# A nanobody against a primase/polymerase domain

This site poses a problem of mixed chemistry. Aromatic and aliphatic side chains, spread over helix, strand and loop, lie beside arginines and aspartates, so a binder must cover nonpolar surface while accommodating charge. The target is a DNA primase/polymerase bifunctional N-terminal domain-containing protein, possibly just one domain of it. All structures and binding outcomes here are computer predictions, not measurements.

Target: MRSRTAWVRCDGKRPITLAGAPASSTDPGTWSGWSQVRRATAGDGFGTMLGDGLGCWDLDHFDDQGARAFIDRIDEPIIFAERSVSGHGFHIFVRTDEAPGRRTGNIEFYSRHRFIRVTGDQFV

Starting nanobody: QVQLQESGGGLVQAGGSLRLSCAVSGSSVLLNNMDWYRQAPGKQRELVASLSFNGGTNYADSVKGRFTITRDNAKNTVYLQMNSLKPEDTAVYYCHAKDILAPFQGEDGNYWGQGTQVTVSS

Numbering runs sequentially along each chain, not by an antibody scheme. Each trial changes the baseline, the best binder so far.

## The aromatic contacts of CDR2 and CDR3

Trial 1. How does Phe53→Gly + Phe104→Leu alter the interaction with the target?

Result: The predicted interaction is greatly diminished. In the baseline, CDR2's Phe53 rests on target Phe62 and Asn106, while CDR3's Phe104 lies against target Trp57, Arg102, Arg103, Thr104 and Ile107. The variant has no reliable pose. Both changes remove nonpolar surface, and their effects cannot be separated.

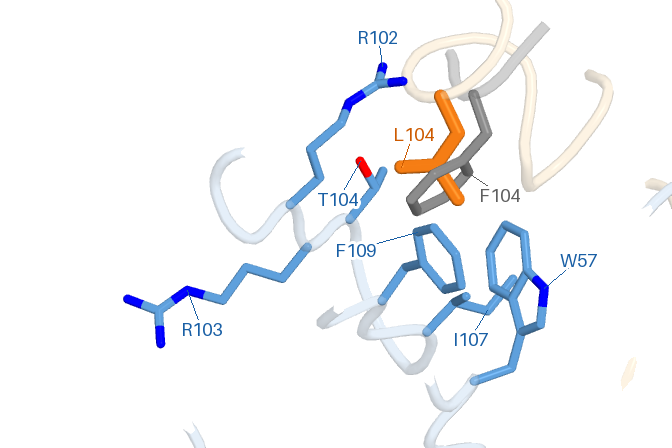
Phe104→Leu, overlaid on the baseline pose near target Trp57 and Ile107, with the old side chain gray, the new one orange and target residues blue. The close-ups each come from a single predicted structure, whose polar contacts are dashed; a bond that most other predictions lack is treated as absent in the text.

Trial 2. Does Phe53→Met reduce the binder's hold?

Result: Yes, the predicted hold is much reduced, and its placement becomes uncertain. Methionine is hydrophobic too, but a flexible chain probably cannot replace a flat ring against target Phe62.

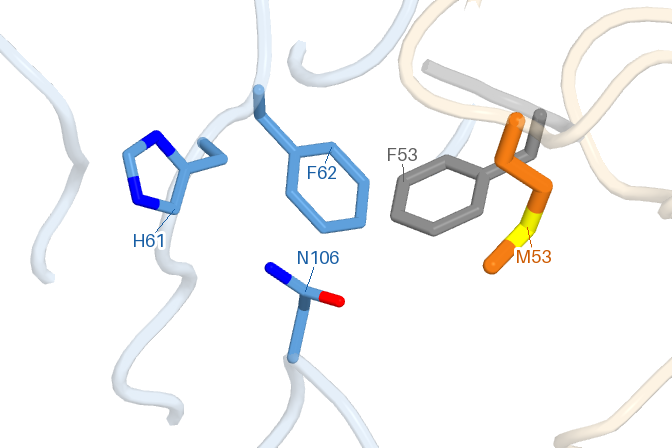
Phe53→Met, overlaid on the baseline pose beside target His61, Phe62 and Asn106.

Trial 3. Suppose Phe104→Ser were introduced. What would happen to binding?

Result: It is expected to weaken sharply. No dependable pose emerges, plausibly because small, polar serine leaves the surface around target Trp57 and Ile107 uncovered.

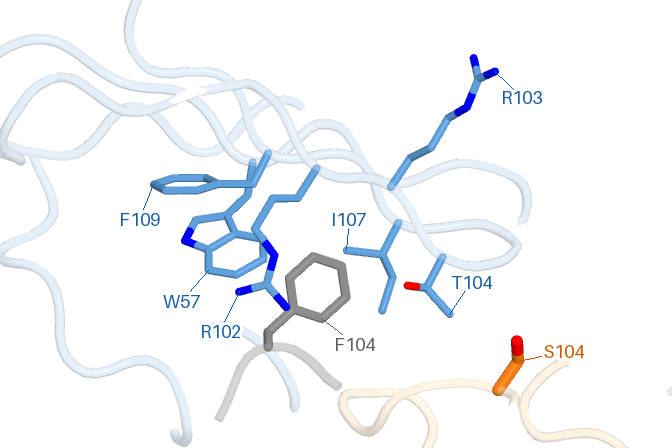
Phe104→Ser, overlaid on the baseline pose near target Trp57, Ile107 and Phe109.

Trial 4. Consider Phe53→Met + Asn54→Gln. Does it raise, lower or preserve binding?

Result: It greatly lowers predicted binding, leaving the pose unresolved. In the baseline, CDR2's Asn54 only grazes target His61 and Asn106. Met53 alone already causes a large loss, so this trial shows only that glutamine does not rescue it.

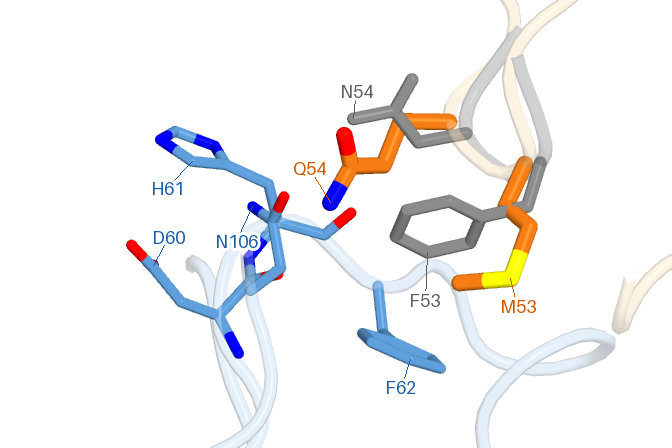
Phe53→Met + Asn54→Gln, overlaid on the baseline pose beside target His61, Phe62 and Asn106.

Trial 5. Evaluate Phe53→Tyr: better binder, worse or equivalent?

Result: A worse binder, by prediction. Tyrosine stays against target Phe62 and exchanges packing on target Asn106 for a hydrogen bond. Keeping the ring may explain why the loss is smaller than with methionine, while the new bond may not repay the cost of taking a hydroxyl out of water.

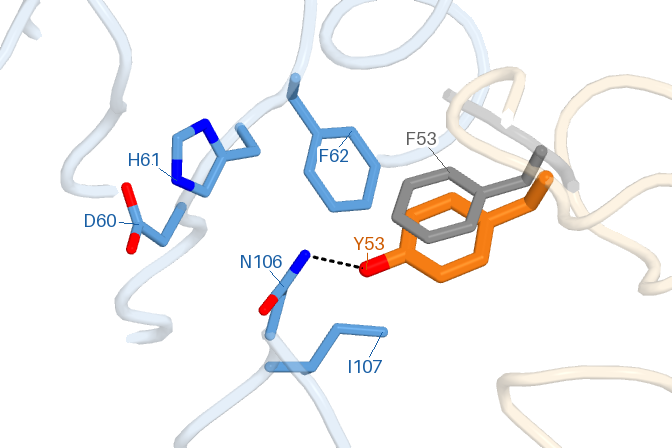
Phe53→Tyr with target Phe62 and Asn106.

## The helix and the neighboring nonpolar surface

Trial 6. Is binding worse or better with Ser28→Glu?

Result: Far worse in the model, with no trustworthy pose. CDR1's Ser28 merely brushes Ala69 on the target helix, a contact too slight to explain the loss.

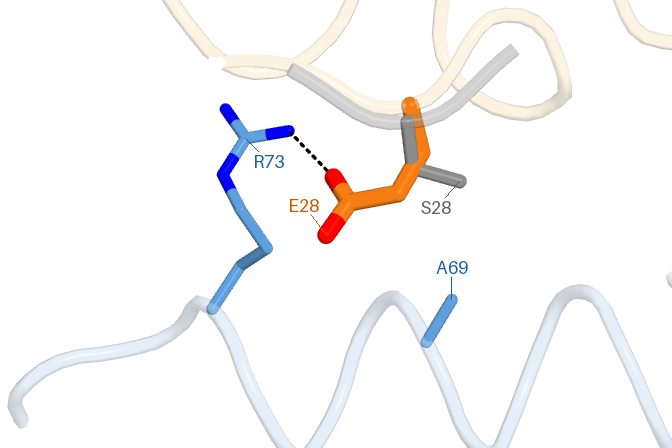
Ser28→Glu near target Ala69 and Arg73.

Trial 7. How does Leu31→Thr + Asp99→Ala alter the interaction?

Result: The computed interaction is greatly diminished, and the binder cannot be placed reliably. CDR1's Leu31 normally sits against target Ala69, Phe70 and Arg73, and CDR3's Asp99 forms a salt bridge with that arginine. Reduced packing, the missing charge or both could be responsible.

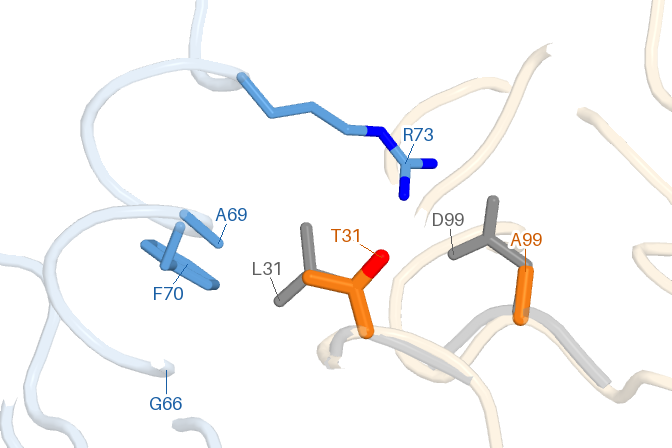
Leu31→Thr + Asp99→Ala, overlaid on the baseline pose near target Ala69, Phe70 and Arg73.

Trial 8. Does Leu31→Ile reduce the binder's hold?

Result: Yes, the predicted hold is reduced and the pose is in doubt. Isoleucine matches leucine's size but, like threonine, branches next to the backbone. That shape may fit less well against target Ala69 and Phe70.

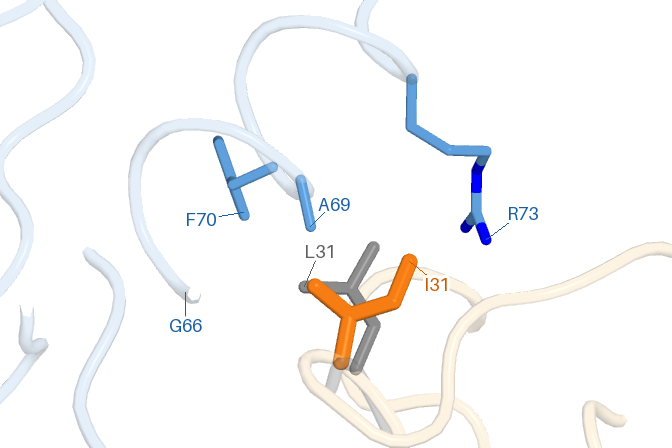
Leu31→Ile beside target Ala69, Phe70 and Arg73.

Trial 9. Suppose Ile100→Phe were introduced. What would happen to binding?

Result: It is expected to weaken greatly. CDR3's Ile100 nestles against target Phe62 and Ile107, whereas the variant finds no convincing pose. The ring may be too bulky for that space.

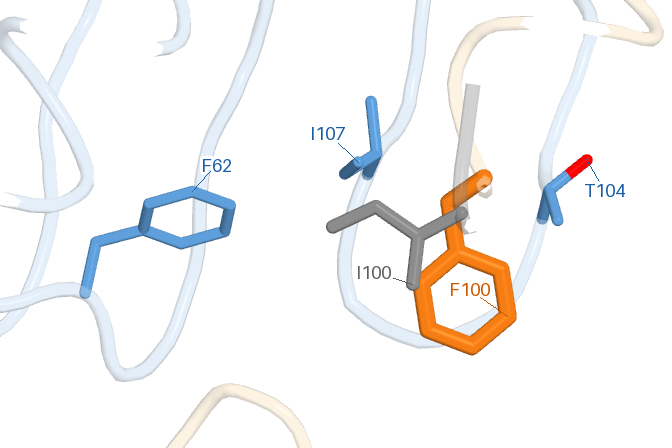
Ile100→Phe near target Phe62, Thr104 and Ile107.

Trial 10. Consider Leu30→Phe. Does it raise, lower or preserve binding?

Result: It lowers predicted binding and leaves the pose uncertain. CDR1's Leu30 lies along target Gln65 and Ala69, where a larger, rigid ring may sit poorly on the helix.

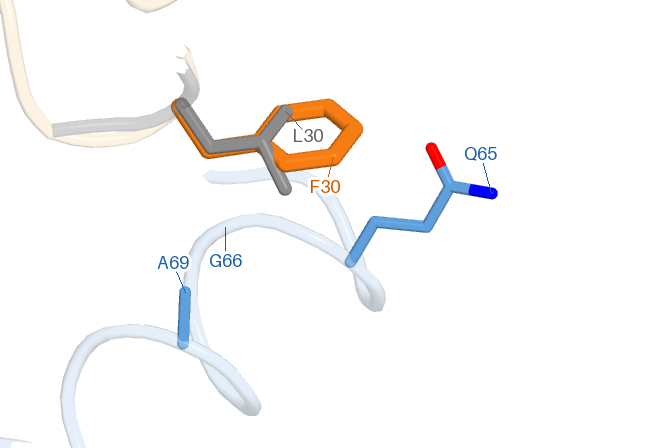
Leu30→Phe beside target Gln65, Gly66 and Ala69.

## The target's strands and polar rim

Trial 11. Evaluate Gln105→Arg: better binder, worse or equivalent?

Result: A far better binder, by prediction, and the new baseline. CDR3's Gln105 hydrogen-bonds to target Arg73. Arginine instead bonds to that residue's backbone and packs against it, despite their like charges. Its reach and the nearby target Asp75 may offset the repulsion. Elsewhere, binder Asn54 gains a hydrogen bond to the backbone of target His61, and binder Phe104 loses contact with target Arg103.

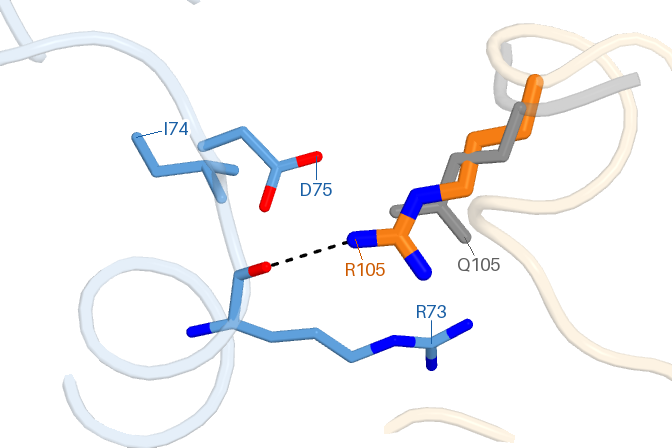
Gln105→Arg with target Arg73, Ile74 and Asp75.

Trial 12. Is binding worse or better with Pro103→Trp?

Result: Far worse in the model. Like CDR3's proline, tryptophan touches target Thr104 and makes a backbone hydrogen bond to target Arg102. It also packs on that arginine, to which binder Phe104 gains a backbone bond. However, binder Asn54 loses its bond to target His61. Proline's rigidity may matter more than the added contacts.

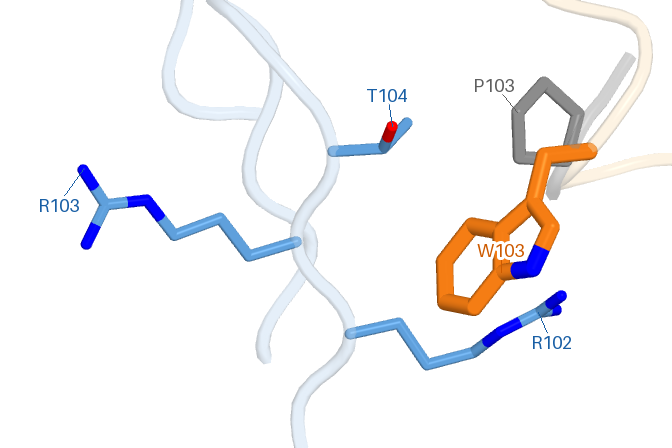
Pro103→Trp beside target Arg102, Arg103 and Thr104.

Trial 13. How does Asn54→Arg alter the interaction?

Result: The predicted interaction is greatly diminished, with no settled pose. Short, neutral asparagine bonds to the backbone of target His61, and a much longer side chain probably cannot reproduce that geometry.

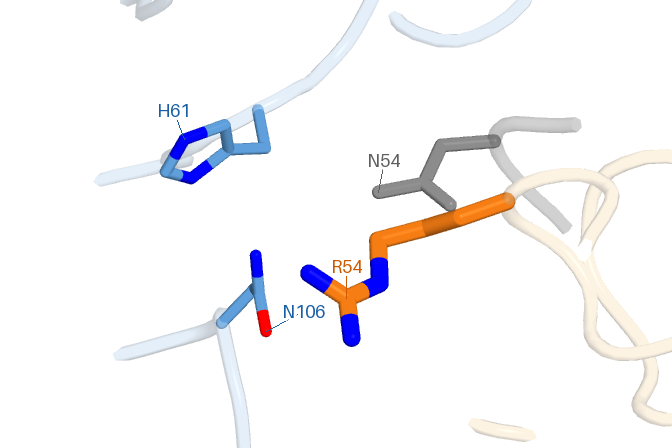
Asn54→Arg near target His61 and Asn106.

Trial 14. Does Ser27→Gly + Phe104→Met reduce the binder's hold?

Result: No, the predicted hold becomes firmer, and both changes enter the baseline. CDR1's Ser27 only skims target Arg73, and glycine makes no lasting contact. Met104 keeps the ring's contacts with target Trp57, Arg102, Thr104, Ile107 and Phe109, regains Arg103 and adds a backbone hydrogen bond to Arg102. Binder Arg105 stops packing against target Arg73. A long, pliable side chain may suit these strands, but neither change is tested alone.

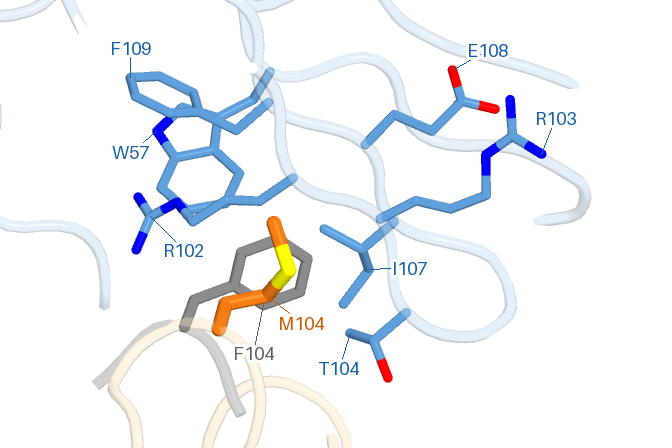
Phe104→Met among target Trp57, Arg102, Arg103, Thr104, Ile107 and Phe109.

Trial 15. Suppose Gly106→Tyr were introduced. What would happen to binding?

Result: It is expected to improve, and the change joins the baseline. CDR3's Gly106 has no persistent target contact, while tyrosine both packs against and hydrogen-bonds to target Arg102. An aromatic ring with a polar tip is a natural partner for arginine, which probably explains the gain.

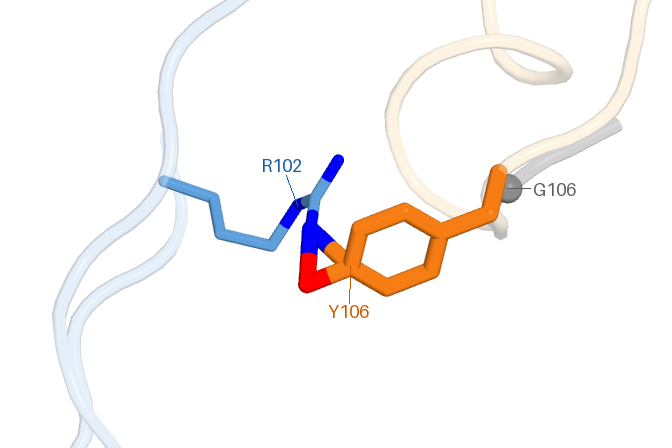
Gly106→Tyr with target Arg102.

Trial 16. Consider Asn54→Gln. Does it raise, lower or preserve binding?

Result: It greatly lowers predicted binding, and the pose becomes unreliable. Glutamine keeps the amide but adds a methylene. Together with the arginine result, this suggests that the bond to target His61 depends on a short side chain.

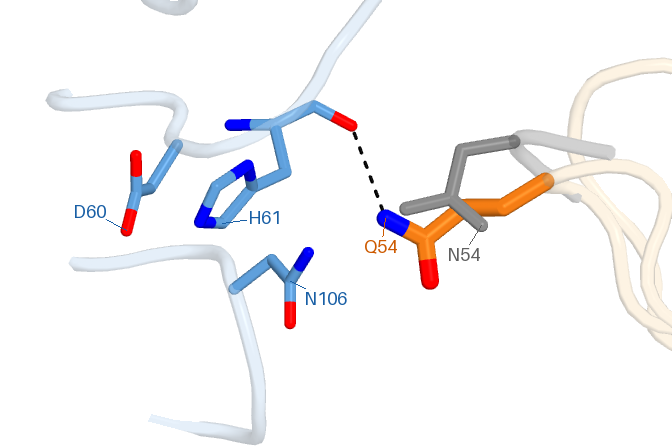
Asn54→Gln near target Asp60, His61 and Asn106.

## The whole interface

The best design carries Ser27→Gly + Phe104→Met + Gln105→Arg + Gly106→Tyr. Its interface is modelled with confidence, and its predicted binding is far better than the starting nanobody's. In this model, binder Arg105 forms a salt bridge with target Asp75, and binder Met104 also touches target Glu108.

Final nanobody: QVQLQESGGGLVQAGGSLRLSCAVSGGSVLLNNMDWYRQAPGKQRELVASLSFNGGTNYADSVKGRFTITRDNAKNTVYLQMNSLKPEDTAVYYCHAKDILAPMRYEDGNYWGQGTQVTVSS

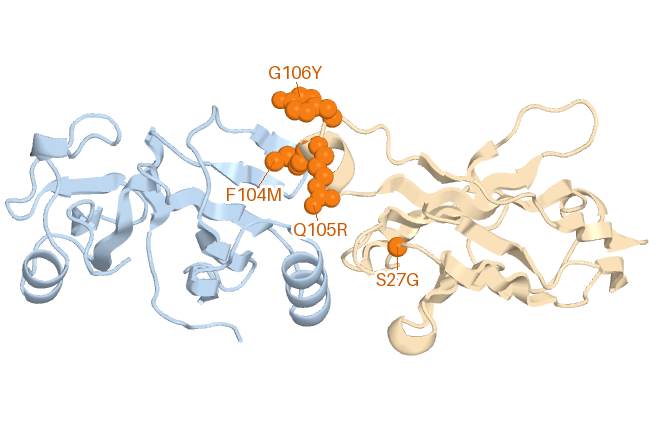
The final complex, with the target pale blue, the binder pale orange and the changed side chains as orange spheres.

The predictions favor closely fitted nonpolar side chains at the center: binder Leu30 and Leu31 on the target helix, Phe53 and Ile100 against target Phe62, and a sizeable hydrophobic residue at 104 over the strands. Methionine serves there, though it is tested only alongside Gly27.

Around that center, they favor binder Asn54 at the backbone of target His61, Arg105 near target Asp75, and Pro103 and Tyr106 at target Arg102. The final model also retains binder Asp99's salt bridge to target Arg73, binder Leu101 against target Trp57, Phe70 and Arg73, and the hydrogen bond from framework Asn73 to target Gln65, though no trial isolates these residues.

On the binder, the predictions argue against aromatic rings at 30, 100 and 103, branching next to the backbone at 31, methionine or tyrosine at 53, longer side chains at 54, serine at 104 and glutamate at 28.